Substitutions in a minibinder directed against a 4Fe-4S dicluster protein

The target was a 4Fe-4S dicluster domain-containing protein from Balneolaceae, possibly a single domain of it.

Target sequence: MALLITDDCINCGYCLVECPNQAIYEPDMEWSLAEGTRLKGRVMVGEGREINAKKFHPPLSKQYHFIVPEKCSECKGAYDMPQCAEVCPNPESLRTGRHSEKIIGLLLKQFHMNPDVNE

Starting minibinder, 84 residues: QSPYSEEEINEIVERMLAHMLRIMARMARRGRFRKLAKSKRGGRILENFQAMAELLSNSGSREDAKEFMRNLILRFLRRKERRR

Here is the predicted structure of the unmutated complex.
């Protein structure tokens, strides 16, 4: 699926700064689809489900920075490689998720979130 | 004791320093920090980057910056209890 932050994270915040879609949050922070994106109104998030872009959701971790999968495009359509991985000082902190998303889906995801990144 | 060797910690410190400088250079080019500064979350991270940049610029001591980063790393990695 998206990239995953592990418990080897040192909470430096570099990945958060570099993420083009603000998919990465500090520990214990609520998140929304709208933050850092052009998403508005109801947004399709898979399996035919829609959620409101401005709705806030519980943090995915209380101890480490975390990546919101619905906001992670793996940087497809914006950069040649994931920007969070390029700046993470401890490579053990990041790995690929369990499920691979199709590249066309990731490209559409990036386009809908932020079409003009890296222009 | 830490699950990371001293050499591994030093490598992480070197990457922290190198990557911070690269991020700051990109910020100067693309203005991305201005968007991030509008949030409380981004503001704190920007303040930390600015403080480190001043240390590198004014003190002239790369070793002071490395010690600061080492202390950050050890704070988080020491909190982890190894299962061995």
């Amino acid at each position: 699926m998206a990239l995953l932050i592990t418990d080897d994270c040192i909470n430096c915040g570099y990945c958060l700064v570099e993420c083009p879609n603000q998919a990465i949050y500090e520990p214990d922070m609520e998140w929304s689809l709208a933050e850092g994106t052009r998403l508005k109104g109801r947004v399709m998030v898979g399996e035919g489900r829609e959620i409101n872009a401005k709705k806030f959701h519980p943090p995915l971790s209380k101890q480490y920075h975390f990546i919101v999968p619905e906001k992670c495009s793996e940087c497809k359509g914006a950069y040649d490689m994931p920007q969070c991985a390029e700046v993470c000082p401890n490579p053990e902190s990041l790995r690929t998720g369990r499920h691979s998303e199709k590249i066309i889906g990731l490209l559409l995801k990036q386009f809908h979130m932020n079409p003009d990144v890296n222009e | 004791q830490s699950p990371y060797s001293e050499e591994e910690i030093n490598e992480i410190v070197e990457r922290m320093l190198a990557h911070m400088l690269r991020i700051m250079a990109r910020m100067a080019r693309r203005g991305r920090f201005r968007k991030l500064a509008k949030s409380k979350r981004g503001g704190r991270i920007l303040e930390n980057f600015q403080a480190m940049a001043e240390l590198l610029s004014n003190s002239g001591s790369r070793e002071d910056a490395k010690e600061f980063m080492r202390n950050l790393i050890l704070r988080f990695l020491r909190r982890k209890e190894r299962r061995r």

All structures and outcomes described here were predicted by computation, and none was measured in an assay.

The first variant combined Y4F and R22L, which together likely favored complex formation. In the binder's N-terminal loop, Y4 had hydrogen bonded to target D8 and N90, whereas F4, lacking the hydroxyl, lay against target I10. In helix 1, R22 had bonded to the backbone of target E86, while L22 only grazed target V87. Binder R30 also gained a salt bridge to target E18. Nonpolar side chains may have suited the neighborhood of I10 and V87, although the share of each substitution was unknown. This variant became the incumbent, the design against which the next was compared.

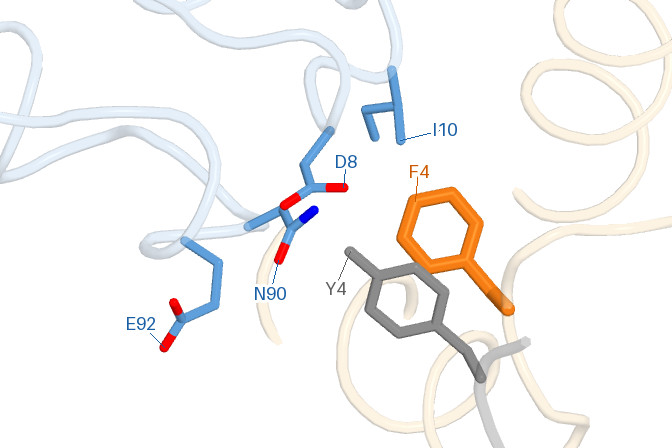
Y4F near target D8, I10, N90 and E92, with the old side chain in gray, the new in orange and target residues in blue. Here and below, any dashes link polar atoms that lie close in one sampled model; the description keeps to bonds found in a majority of the models.

With R41L and K80A in place, the binder was predicted to underperform the incumbent. The loop residue R41 had hydrogen bonded to target Q22 and the backbone of target I24, while L41 offered only packing against target L16, Q22 and Y25. In helix 4, alanine gave up the bond from K80 to the backbone of target D7. Both substitutions removed a positive charge and a side-chain donor, and either could have been responsible. Neither was kept.

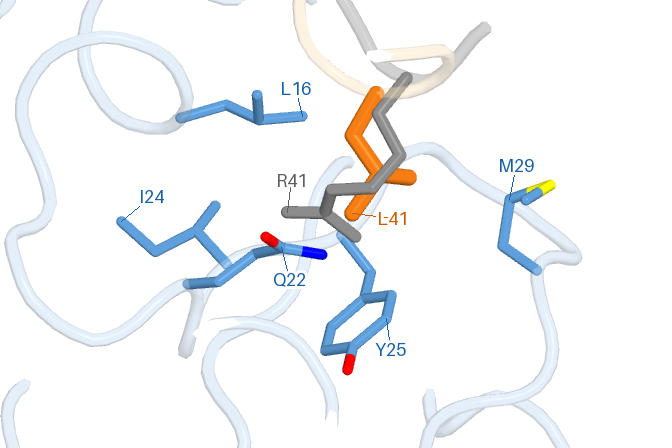
R41L beside target L16, Q22, I24, Y25 and M29.

Modeled next was G42Y, which appeared to enhance binding to the target. Glycine at this loop position had scarcely reached target L16, but tyrosine covered both L16 and V17, and the neighboring binder R41 gained packing against target L16 and Q22. Placing a ring over two aliphatic side chains probably buried enough nonpolar surface to outweigh the contacts lost by binder R30 and R32. G42Y was carried forward.

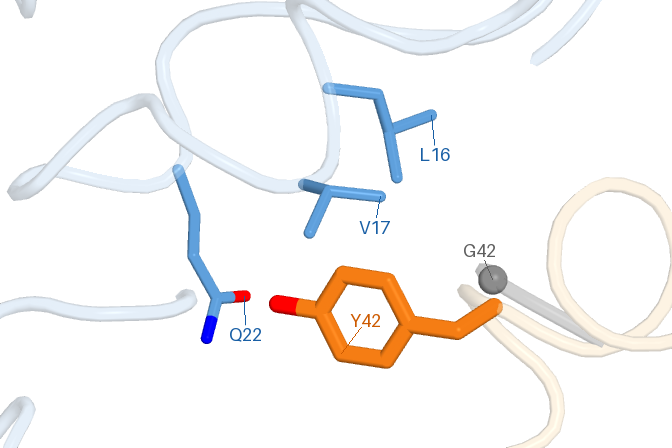
G42Y with target L16, V17 and Q22.

F4H together with R30L likely left complex formation about unchanged. H4 did not maintain the packing of F4 against target D8 and I10, and L30, in helix 1, could not reproduce the arginine's salt bridge to target E18. Neither new residue touched the target consistently, which suggested that both original contacts were dispensable. The incumbent was retained.

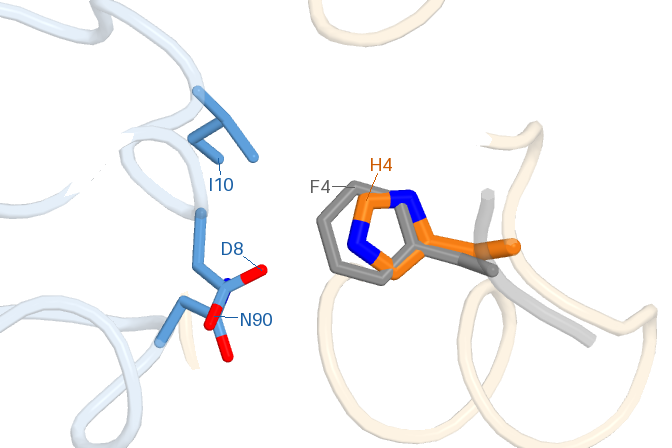
F4H near target D8, I10 and N90.

Carrying M16F and H19F in helix 1, the binder was predicted to fall far below the incumbent. F16 kept the methionine's contacts with target I10, Y14 and P89 and added C12. F19 still lay against target Y14 and V87, but lacked the histidine's hydrogen bonds to the backbone of target V87 and C88. Two rigid rings one helical turn apart may have fitted poorly around Y14 and P89, despite touching more residues. The pair was discarded.

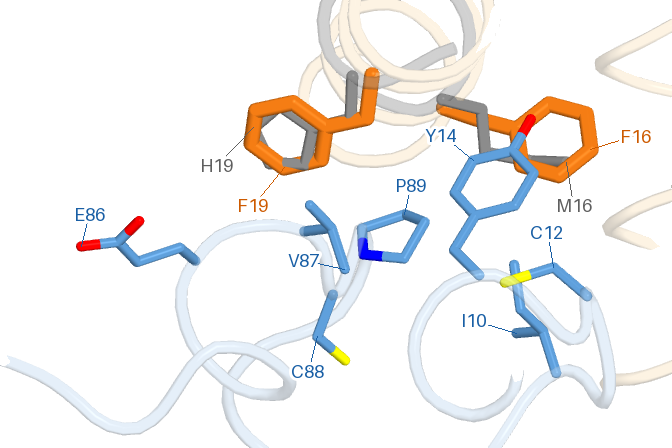
H19F and M16F among target I10, C12, Y14, E86, V87, C88 and P89.

The next model contained R30K and N48M, which appeared to strengthen binding. K30 gave up the salt bridge to target E18 and only brushed target Y79. In helix 3, N48 had made no lasting contact, and M48 came just within reach of target C12 and Y14. A flexible nonpolar side chain might have suited that surface, but binder F49 and F76 lost packing against target Y14 and I10, respectively, and the contacts did not readily explain the gain. Both substitutions entered the incumbent.

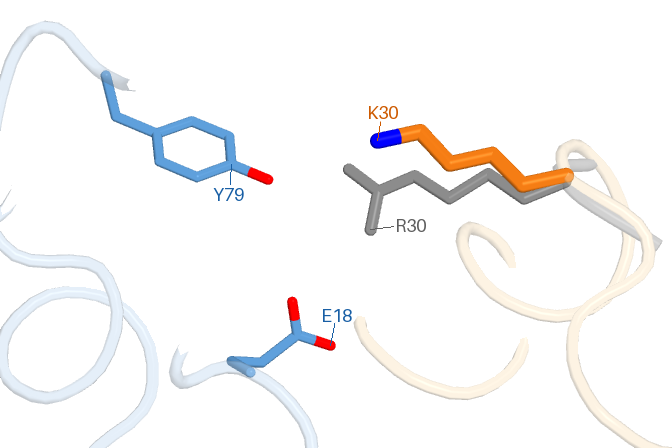
R30K with target E18 and Y79.

L17Y combined with K80E likely disfavored complex formation. Position 17 in helix 1 had no stable contact with the target as either residue. K80 had donated hydrogen bonds to the backbone of target D7 and C9, which glutamate could not do, and E80 lay only loosely near target Q63 and Y64. As with K80A, losing a donor beside this acidic loop was a plausible cause, although an indirect effect of Y17 could not be excluded. The variant was set aside.

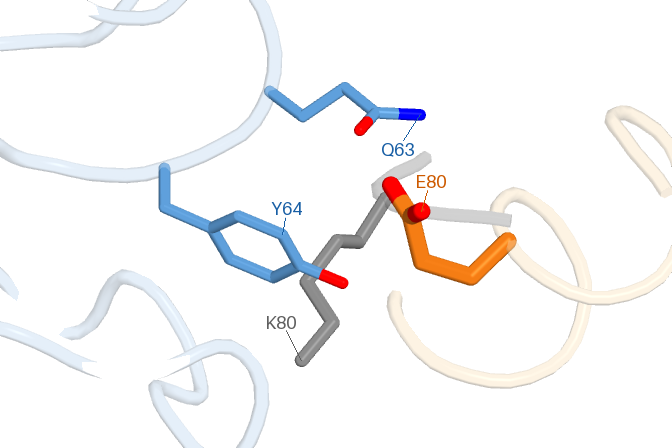
K80E near target Q63 and Y64, with the old binder superposed on the new pose.

With R83A in place, the binder was predicted to match the incumbent. Near the C terminus, R83 had rested against target P27 and Q63 and bonded to the backbone of target K62. Alanine kept the packing against Q63 and bonded to it through its own backbone. The long side chain therefore seemed to contribute little, but its removal offered no advantage and was not adopted.

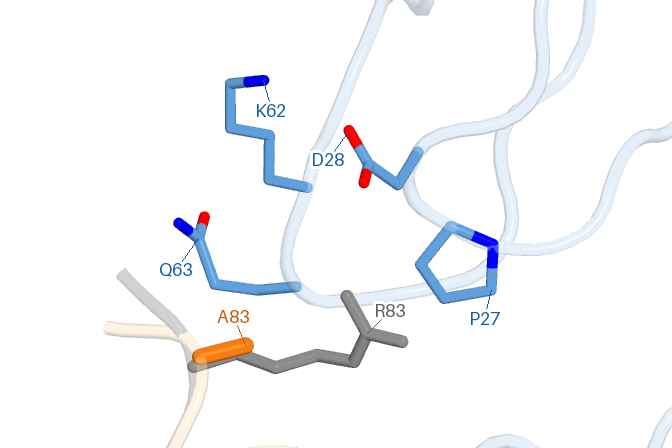
R83A beside target P27, D28, K62 and Q63.

F49Y was then modeled and appeared to impair binding. F49, in helix 3, had packed against target V17, whereas tyrosine made only glancing contact with V17 and Y14. Binder I23 also lost its contact with V17. The slightly larger ring, whose hydroxyl gained no bond to the target, may have disturbed the close packing at this site. Phenylalanine was retained.

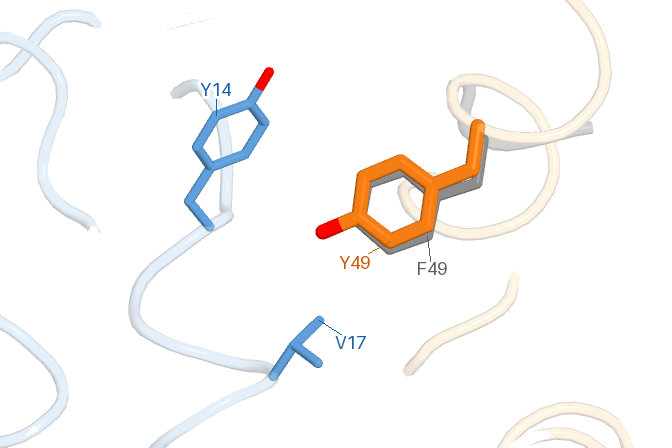
F49Y with target Y14 and V17.

L17F and I23F together likely disfavored complex formation, and by a wide margin. F17, like leucine, stayed clear of the target. In helix 1, I23 had nestled among target Y14, V17, E18 and V87, but F23 reached only V17 and E18. Binder H19, R26 and R32 each lost a polar contact as well. A ring too bulky for the isoleucine's site was the more direct explanation, though it was not tested alone. Neither substitution was kept.

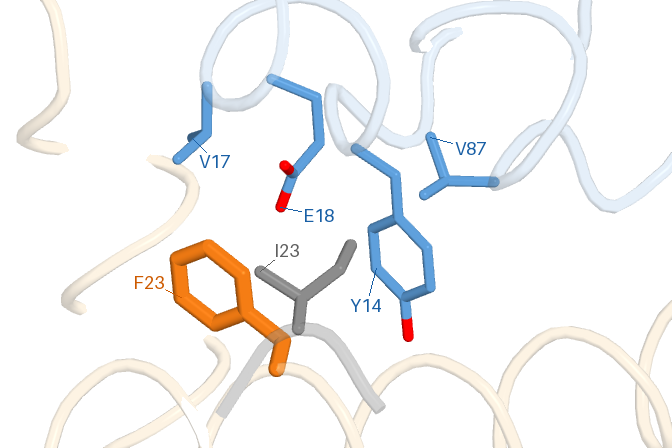
I23F among target Y14, V17, E18 and V87.

With H19Y, the binder was expected to perform about as well as the incumbent. Tyrosine lost the hydrogen bonds to the backbone of target V87 and C88, but packed against both residues and against target Y14 and P89. Broader packing may have compensated for the bonds. This tolerance of a larger ring cast suspicion on M16F, or on the combination, in the earlier double phenylalanine variant. H19 remained in place.

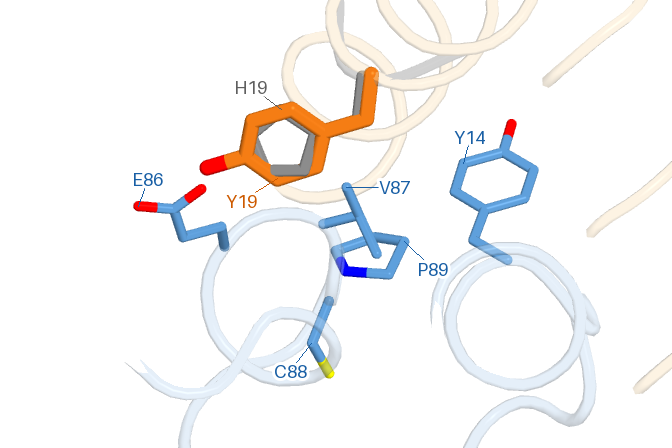
H19Y with target Y14, E86, V87, C88 and P89.

The following model, L77W, appeared to weaken binding. L77, in helix 4, had made marginal contact with target I10, and tryptophan made no persistent contact at all. Binder H19 lost its bond to the backbone of target C88, although several other residues gained packing. The indole may have been awkward to accommodate, but the contacts gave no clear cause. Leucine was retained.

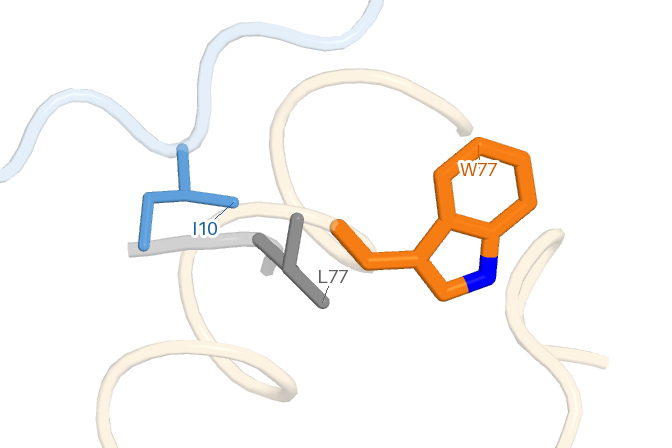
L77W near target I10.

R44K paired with L77Y likely disfavored complex formation. In helix 3, K44 preserved the salt bridge to target E26. Y77 formed new hydrogen bonds to the backbone of target D7 and C9, while binder K80 lost its bond to C9 and binder F76 its contact with target C12. The tyrosine may thus have competed with existing interactions. Together with L77W, this suggested that large rings suited position 77 poorly, although R44K could have contributed. The pair was not adopted.

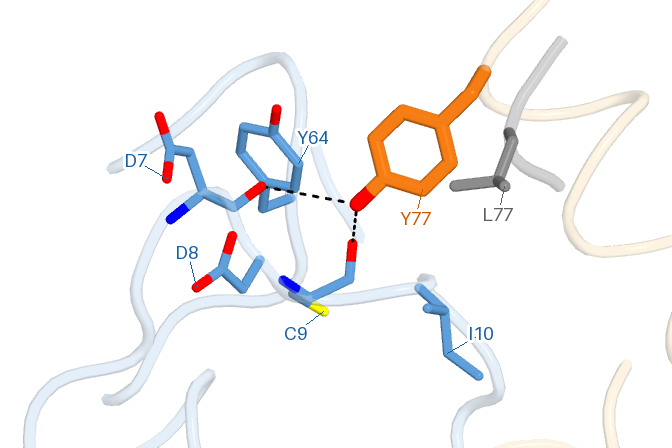
L77Y beside target D7, D8, C9, I10 and Y64.

With Y42H and R84Y in place, the binder was predicted to underperform the incumbent by a large margin. H42 still touched target L16, V17 and Q22, but lacked the hydrogen bond that Y42 made to Q22 in the incumbent. At the C terminus, Y84 lost the arginine's faint contact with target Q63. Given the earlier gain from G42Y, the smaller, more polar ring at position 42 was the likelier cause, though this was not isolated. Both substitutions were dropped.

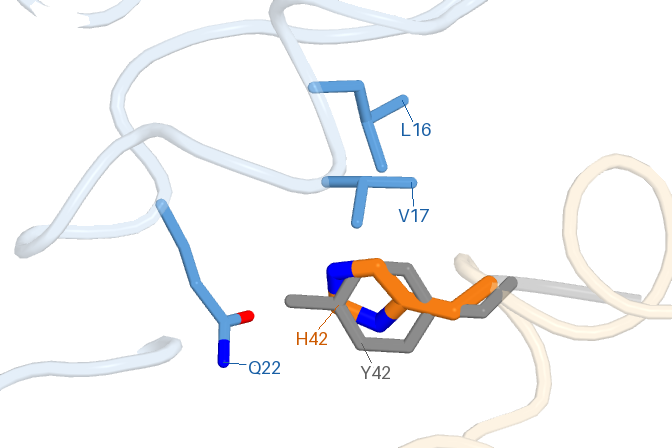
Y42H with target L16, V17 and Q22.

Modeling of F49W indicated impaired binding. Tryptophan kept the contact with target V17 and extended to target Y14, but binder I23 again lost its packing against V17. Both enlargements of F49 had thus fared worse, consistent with limited room where helices 1 and 3 met the target. The incumbent was unchanged.

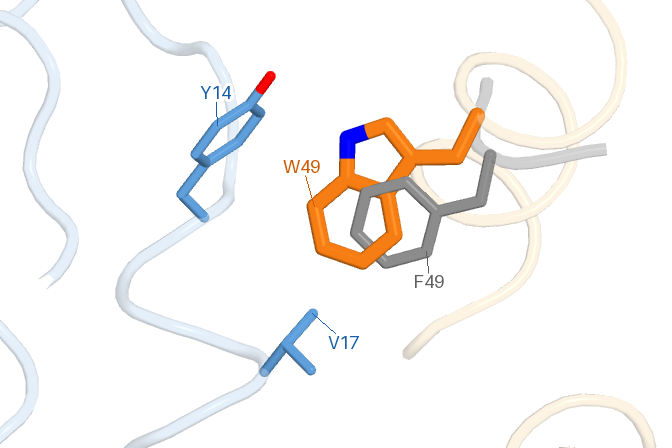
F49W beside target Y14 and V17.

H19N with F76H likely disfavored complex formation. N19 kept its packing against target Y14 and V87 and the bond to the V87 backbone, but lost the bond to target C88. In helix 4, F76 had covered target N11 and C12; H76 instead touched target I10, N11 and Y64 and bonded to the backbone of C9, a partner that binder K80 lost. Both replacements were smaller and polar, so reduced nonpolar burial at either site could have explained the result. Neither was carried forward.

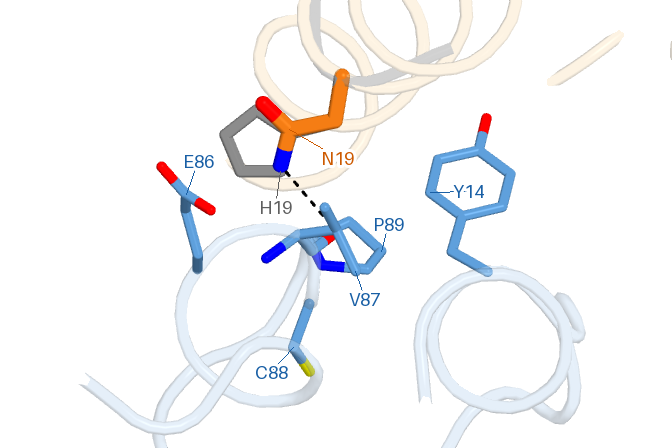
H19N with target Y14, E86, V87, C88 and P89.

With M16D in place, the binder was predicted to perform far worse than the incumbent. M16 had lain among target I10, Y14 and P89, with a backbone hydrogen bond to Y14. The aspartate variant could not be placed reliably on the target, so no new contacts could be assigned. A short, charged side chain would probably both underfill this nonpolar site and be costly to bury. Methionine was retained.

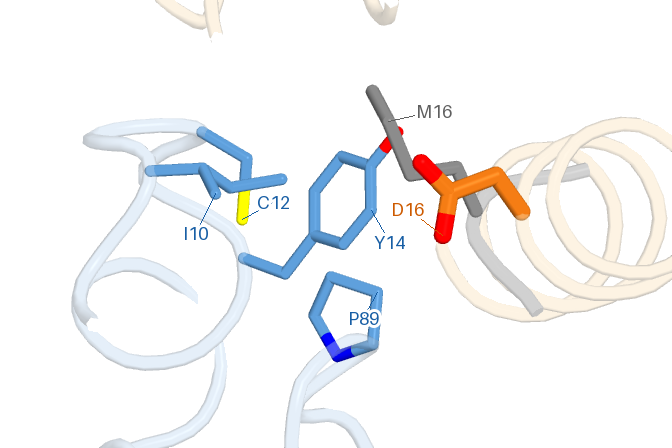
M16D with target I10, C12, Y14 and P89.

The best design overall carried Y4F, R22L, R30K, G42Y and N48M. It was predicted to bind far better than the starting design, and its interface was modeled with confidence.

Final sequence: QSPFSEEEINEIVERMLAHMLLIMARMARKGRFRKLAKSKRYGRILEMFQAMAELLSNSGSREDAKEFMRNLILRFLRRKERRR

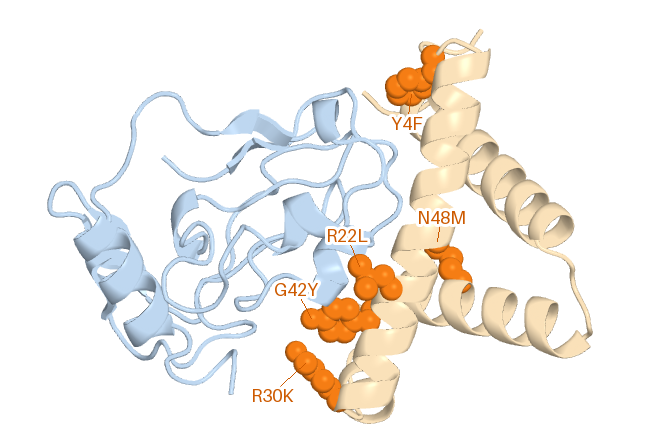
The final complex, with the target in pale blue, the binder in pale orange and side chains differing from the start as orange spheres.

Overall, the predictions favored closely fitted nonpolar side chains over target I10, Y14, L16, V17, V87 and P89. On the binder, this meant a flexible methionine at 16, a compact isoleucine at 23, a phenylalanine and nothing larger at 49, and a tyrosine at 42 that covered target L16 and V17 while bonding to Q22. Binder M20, I45 and F76 completed this surface, although M20 and I45 were never varied. Position 19 accepted either histidine or tyrosine.

Around this core, the favored designs kept basic residues: binder R41 and K80 bonded to the target backbone, while R26, R32 and R44 paired with target E18, E86 and E26. The evidence for R41 and K80 came only from paired substitutions, and R26 and R32 were untested. Binder positions 4, 30 and 83 seemed more permissive. The predictions argued against an acidic residue at 16 and larger rings at 49 and 77 and, less directly, against phenylalanine at 16 or 23, histidine at 42 and the loss of lysine at 80. Additional contacts were no guarantee of a better prediction, particularly when they came at the expense of existing ones.